The target is Large ribosomal subunit protein uL6 alpha-beta domain-containing protein, from Magnoliopsida.

Target sequence: MSIEAKYFRFLKIVGVGFKARAEAGGRMLFLKLGYSHEVELTVPPAVRVFCFKPNIVCCTGIHLQRVAQFAASVRSCKPPEVYKGKGILYLDEVVKKKPGKKSK

Starting binder sequence: GIRRELRRIRRIARRGVKRLKKFKGSALAKFYIRHIRKNARIFVRMVEEDLEQGLDEENRFTEESVRKFRRIFRSMVRLYIRDVEAQ

A model of the two together, with the target as the first chain:
């Protein structure tokens, strides 16, 4: 079993030009987040990542805690902003969807 | 195409849930049923929204990417069934 996936954790990357790619069979993750450099993450042995499209990162593995820990590390690279929500969010994070209008 | 792959993902979920429901009284089976339904719904919704919104070509799902998820998802469902059967 070269890839075992019991748990999935999806992340969404929000922002113009922000994107991700997985390399080395899901053992390396590269993030373009508007910095002057790409953010580079080494994926731990118990976790594998897949980017099913450039703004979606899926963390998988058989250990829930390790999958969740790595997903949190990814999110922390650019946590969502308060105003436009640009950054990295958990996909099942449904607390605030639409930013309010600033018509005052 | 992509819609055929989505139908296959839904079918895998339905069959997996049906198989796991045969293990009455198994808390693990109930937990896995929830995970199957959640993951299928999340992914299928993402793809459907992508098709509907017509996002830029660079940030679209492709048939290949959806097929890759289907293969991984099927493997997960099979693993869940084996875990429950081993109880």
């Amino acid at each position: 079993m070269s890839i075992e996936a019991k748990y999935f954790r999806f992340l969404k990357i929000v922002g113009v030009g922000f994107k991700a790619r997985a390399e080395a069979g899901g053992r390396m993750l590269f993030l373009k987040l508007g910095y002057s450099h790409e953010v580079e993450l080494t994926v731990p042995p118990a976790v594998r990542v897949f980017c099913f499209k450039p703004n979606i990162v899926c963390c998988t593995g058989i250990h829930l805690q390790r999958v969740a820990q790595f997903a949190a590390s990814v999110r922390s690279c650019k946590p969502p902003e308060v105003y436009k929500g640009k950054g990295i969010l958990y996909l099942d994070e449904v607390v605030k969807k639409k930013p309010g209008k600033k018509s005052k | 195409g992509i819609r055929r792959e989505l139908r296959r993902i839904r079918r895998i979920a339905r069959r997996g849930v049906k198989r796991l429901k045969k293990f009455k009284g198994s808390a693990l089976a109930k937990f896995y049923i929830r995970h199957i339904r959640k993951n299928a719904r999340i992914f299928v919704r993402m793809v459907e929204e992508d098709l509907e919104q017509g996002l830029d070509e660079e940030n679209r799902f492709t048939e290949e990417s959806v097929r890759k998820f289907r293969r991984i998802f099927r493997s997960m469902v099979r693993l869940y069934i084996r875990d429950v059967e081993a109880q």

All structures and binding effects described here are computational predictions, and none is an experimental measurement.

What does S65Q, in the binder's third helix, do to the starting design? The calculation disfavors it. Serine hydrogen-bonds to the backbone of target F52 and rests against that residue, and glutamine does the same, so the contacts do not explain the loss. The starting design remains the incumbent, the best design so far and the parent of the next mutant.

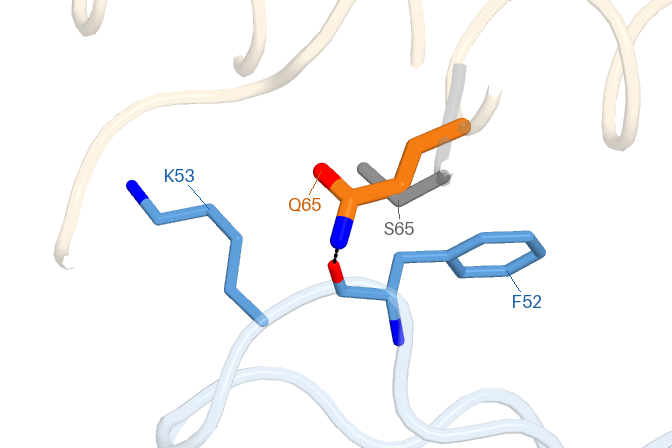
S65Q beside target F52 and K53, with the old side chain in gray, the new one in orange and target residues in blue. Here and below, any dashes link polar atoms that lie close in one sampled model; the text counts only contacts that most of the models share.

How does F43I fare in the binder's second helix? It brings a large predicted loss and is dropped. Phenylalanine lies against target F10 and F52, whereas isoleucine only grazes F10. Both side chains are hydrophobic, but the shorter, branched one probably cannot span the two target rings.

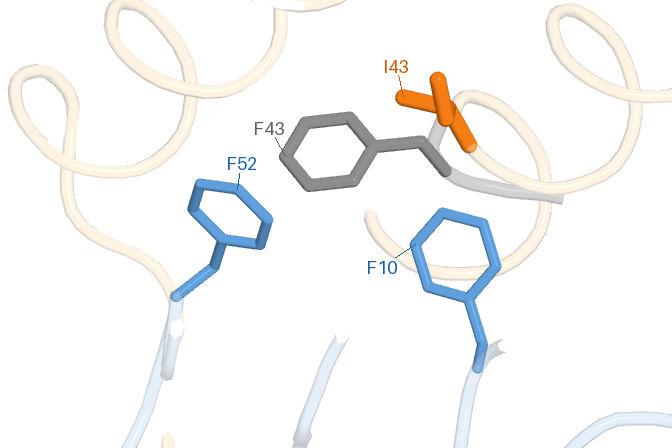
F43I with target F10 and F52.

What happens when L79F puts a ring in the third helix? The mutant ranks lower, so leucine stays. Either side chain sits against target K6, and elsewhere binder N59 gains a hydrogen bond to the backbone of target N55. These contacts offer no clear reason for the decline.

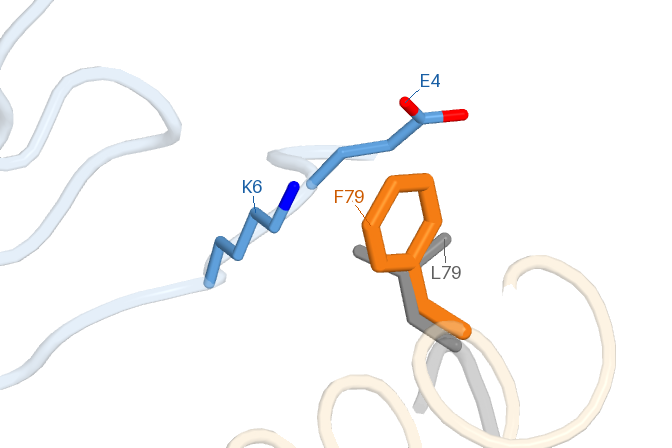
L79F near target E4 and K6.

What about N59L, in the loop between the second and third helices? The predicted effect is negative, and the incumbent stands. Asparagine brushes target K53, P54 and N55, while leucine keeps only a faint contact with K53. A side chain unable to form hydrogen bonds may be a poor match for this largely polar target loop.

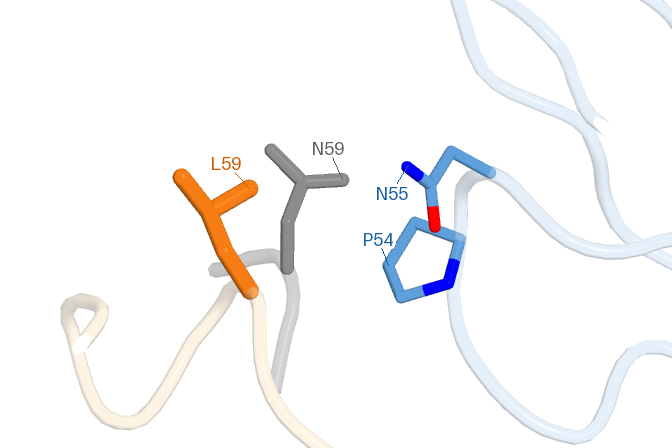
N59L near target P54 and N55.

How does the third helix respond to K68L? This mutant is expected to be a stronger binder and becomes the incumbent. Like lysine, leucine lies against target F50 and F52, but it plausibly suits these aromatic residues better because it covers them without bringing a charge along. Elsewhere, binder I72 reaches target I3, and binder N59 and S75 gain hydrogen bonds to the backbones of target N55 and I3, respectively.

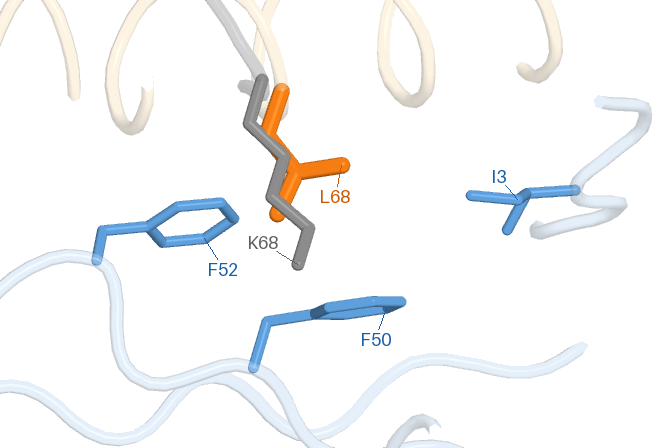
K68L with target I3, F50 and F52.

What comes of N59D/F73W, pairing a loop change with a larger ring in the third helix? The pair is strongly disfavored by the calculation and is discarded. Binder N59 was hydrogen-bonded to the backbone and side chain of target N55; aspartate gives this up for a backbone hydrogen bond with target K53. Tryptophan presses against target F8, which phenylalanine hardly reached. Either the altered loop contacts or the extra bulk could be responsible.

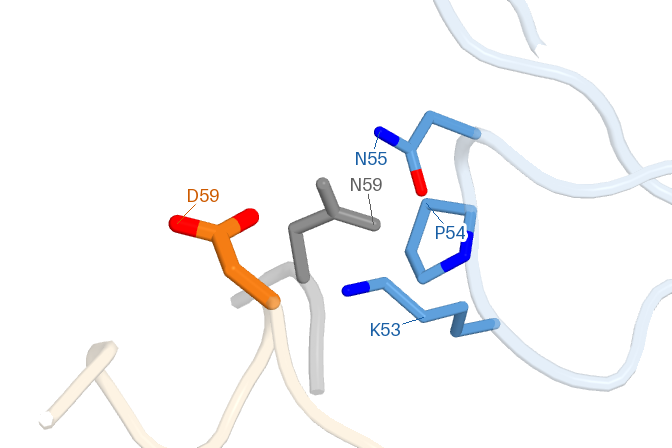
The N59D change of N59D/F73W, with target K53, P54 and N55.

Where does F61D/I72T rank, with polar residues in both the loop and the third helix? Far lower, so neither change is kept. In the incumbent, binder F61 rests on target F52 and K53, and binder I72 nestles among target I3, F8, F50 and F52. The mutant cannot be placed reliably on the target, leaving its contacts unknown. Lost hydrophobic coverage is a likely cause, though the blame cannot be divided between the changes.

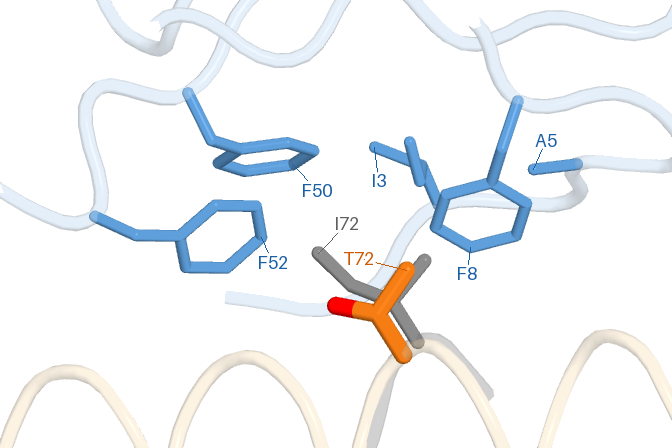
The I72T change of F61D/I72T, with target I3, A5, F8, F50 and F52.

What if the replacements are hydrophobic, as in F43L/I72M across the second and third helices? The predicted loss is large, and the incumbent holds. Leucine at 43 loses target F52 and only skims F10. Methionine at 72 retains target F8, F50 and F52 while trading I3 for A5 and T60. The hydrogen bonds from binder N59 and S75 to the target backbone disappear, as does the contact of binder M76 with target A5. The resemblance to F43I casts suspicion on the missing ring, although methionine may contribute.

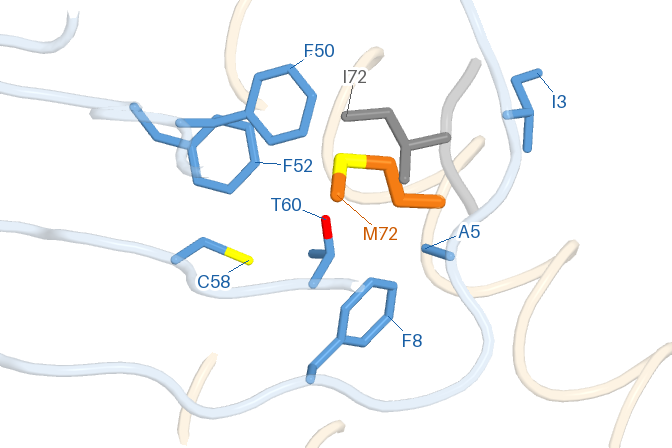
The I72M change of F43L/I72M, with target I3, A5, F8, F50, F52, C58 and T60.

What is the effect of I72L/Y80Q, both in the third helix? It is a predicted gain, and both changes join K68L in the incumbent. Leucine holds target F50 and F52 but lets go of I3 and F8. Glutamine preserves tyrosine's hydrogen bond to the backbone of target K6 without lying against that residue. In the second helix, binder H35 gains a hydrogen bond to the backbone of target F8, binder K38 forms a salt bridge with target D92, and binder I42 shifts from target F10 to L91. The binder may be seated better overall, but neither change can be credited alone.

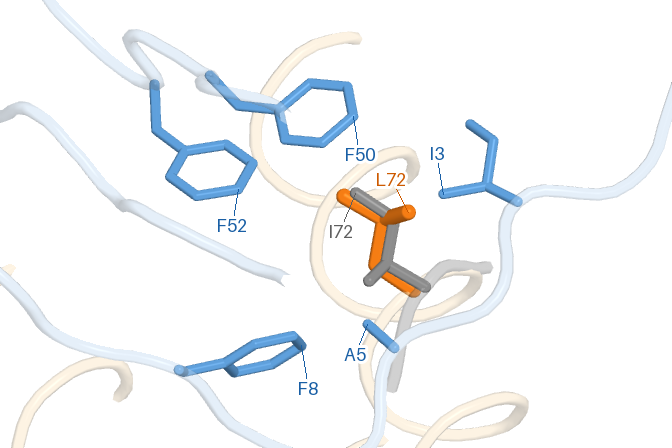
The I72L change of I72L/Y80Q, with target I3, A5, F8, F50 and F52.

How does the loop change N59D behave by itself? It ranks about level with the incumbent and is not adopted. Here asparagine simply leans on target N55, and aspartate makes only a glancing contact with target K53. This hints that F73W drove the loss in N59D/F73W, though the parent design differs.

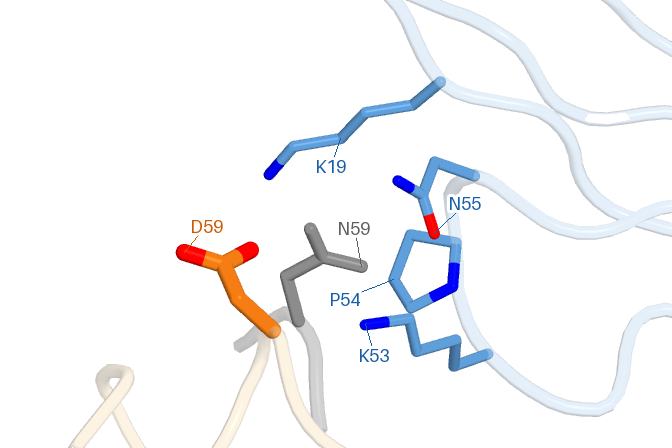
N59D with target K19, K53, P54 and N55.

What follows when K38G removes a side chain from the second helix? The predicted effect is roughly neutral, and lysine is retained. It touches target D92 and forms a salt bridge with it, while glycine has no lasting contact. Lysine also sits near the positive charge of target R9, so losing an attraction may be offset by relieving a repulsion.

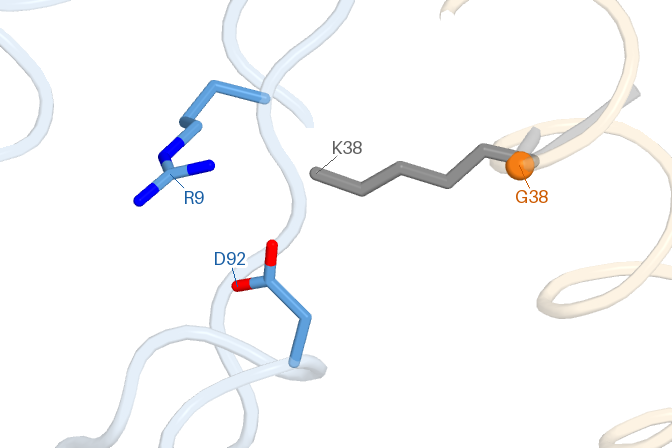
K38G with target R9 and D92.

How does the binder's loop take E58L? The mutant is expected to be a weaker binder and is set aside. Glutamate lightly touches target K19 and P54, and leucine brushes only P54. A loose attraction to K19 may be lost, but such faint contacts make any explanation tentative.

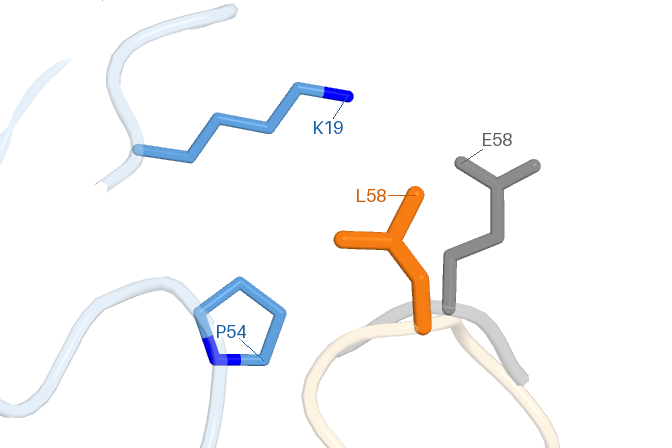
E58L near target K19 and P54.

And what of D50L, another acid replaced by leucine, this time in the second helix? The predicted effect is strongly negative, so aspartate stays. Its salt bridge with target K53 gives way to a marginal contact. Binder M46 also loses target F10 and L91, and binder F61 loses target K53, although binder I42 regains target F10. The charge pair seems to help hold the neighboring hydrophobic residues in place.

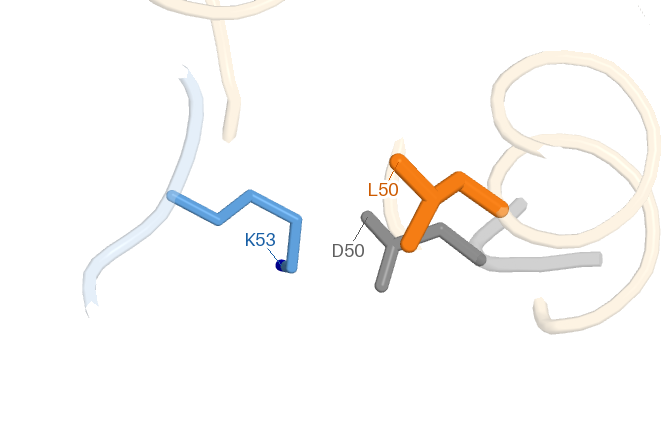
D50L with target K53.

What does the smaller side chain of L79V do in the third helix? The calculation shows no real preference, and the incumbent is unchanged. Leucine contacts target E4, A5 and K6, and valine keeps E4 and K6. Taken with L79F, this suggests that the site accepts a smaller aliphatic residue more readily than a ring.

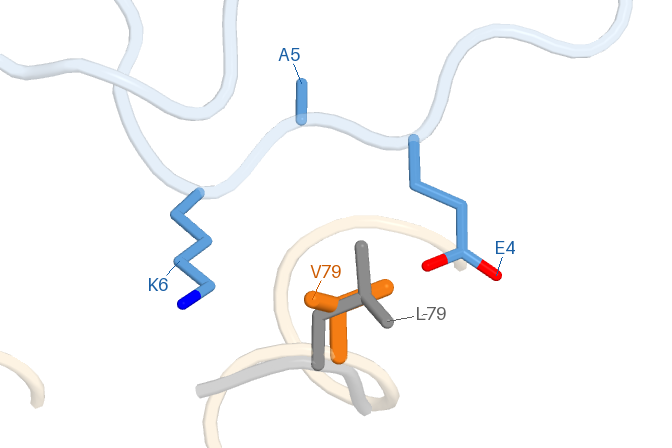
L79V with target E4, A5 and K6.

How does F61S, in the loop, compare with the incumbent? It ranks far lower and is not kept. Phenylalanine covers target F52 and K53, whereas serine makes no stable contact, and binder M46 slips off target F10 and L91. The ring appears to anchor this end of the interface, which could also account for much of the loss with F61D/I72T.

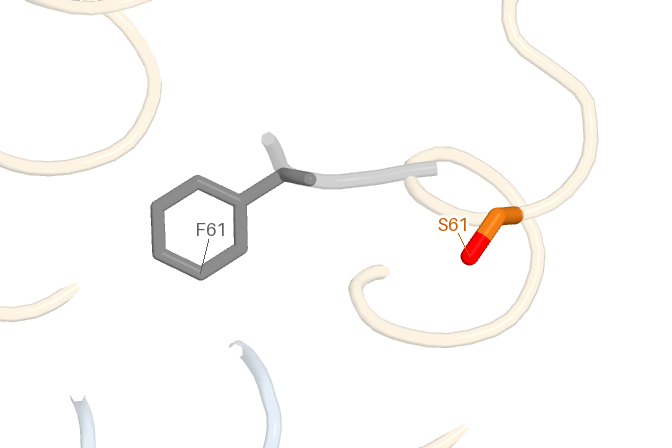
F61S with the old binder laid onto the new pose, where no target residue is near enough to be drawn.

What results from F43W/D83E, enlarging a ring in the second helix and lengthening an acid in the third? A large predicted loss leaves the incumbent in place. Tryptophan still meets target F10 and F52, and glutamate keeps the salt bridge to target K6, though it no longer lies along that residue. Binder L72 gains target F8, but binder F31 and H35 leave target Y7, and H35 loses its hydrogen bond to the backbone of target F8. The bigger ring may lever the second helix away, but its effect cannot be separated from that of D83E.

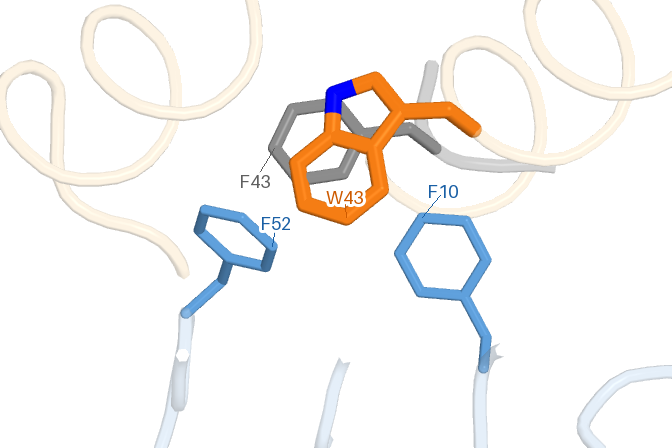
The F43W change of F43W/D83E, with target F10 and F52.

What happens when M76A trims a side chain in the third helix? The change is favored by the calculation and is carried into the incumbent. Alanine contacts target A5, K6 and F8, just as methionine did. Binder L72 now reaches target A5 and F8, while binder F73 eases off F8. A small residue perhaps lets the helix settle more snugly against the target strand.

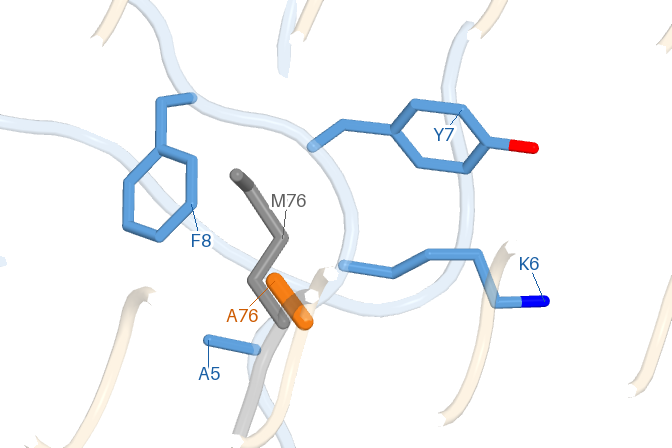
M76A with target A5, K6, Y7 and F8.

How does F73T, in the same helix, affect the ranking? Hardly at all, so phenylalanine stays. Both residues only graze target F8, suggesting that this ring adds little to the interface. Binder H35 gains contact with target F8, binder L72 reaches target I3, and binder N59 makes a backbone hydrogen bond with target K53, all without a net predicted gain.

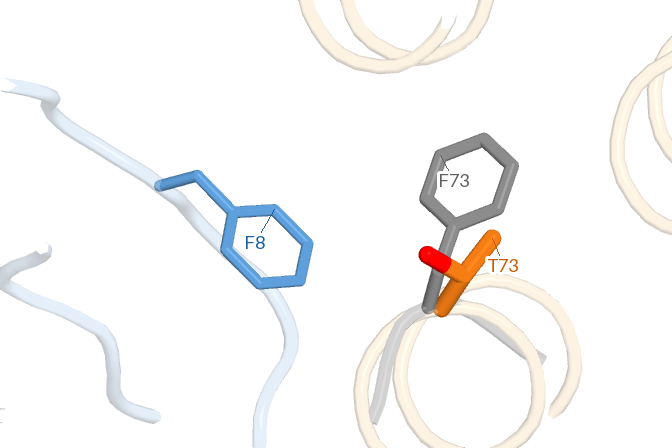
F73T beside target F8.

The best design overall carries K68L/I72L/M76A/Y80Q. It ranks far higher than the start, and its interface is predicted with confidence.

Final binder sequence: GIRRELRRIRRIARRGVKRLKKFKGSALAKFYIRHIRKNARIFVRMVEEDLEQGLDEENRFTEESVRLFRRLFRSAVRLQIRDVEAQ

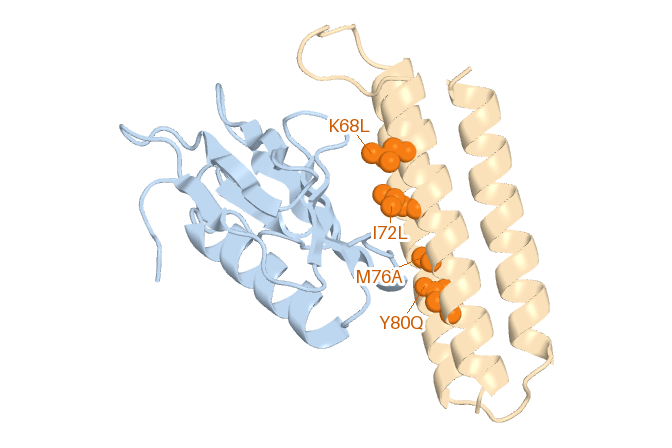
The whole final complex, with the target in pale blue, the binder in pale orange and the side chains of K68L/I72L/M76A/Y80Q as orange spheres.

The predictions favor a binder that covers the target's aromatic strand residues F8, F10, F50 and F52 with well-fitted hydrophobic side chains. On the binder, that means phenylalanine at 43 and 61 and leucine rather than lysine at 68, with I42, M46, F69 and L72 completing the modelled patch. Fit appears to matter more than bulk: alanine is preferred to methionine at 76, serine to glutamine at 65, and an aliphatic residue to phenylalanine at 79.

Around that patch, the predictions favor aspartate at binder position 50, paired with target K53, and polar residues at binder loop positions 58 and 59. In the final model, binder F31, Y32 and H35 meet target Y7, while binder Q80 and D83 engage target K6, though their separate contributions are untested, and L72 and Q80 are supported only as a pair. Binder positions 38 and 73 tolerate smaller residues. The changes to avoid are removing the ring at 43 or 61, putting leucine at 50, 58 or 59, and possibly introducing tryptophan at 43 or 73, each of which is disfavored in company with another change.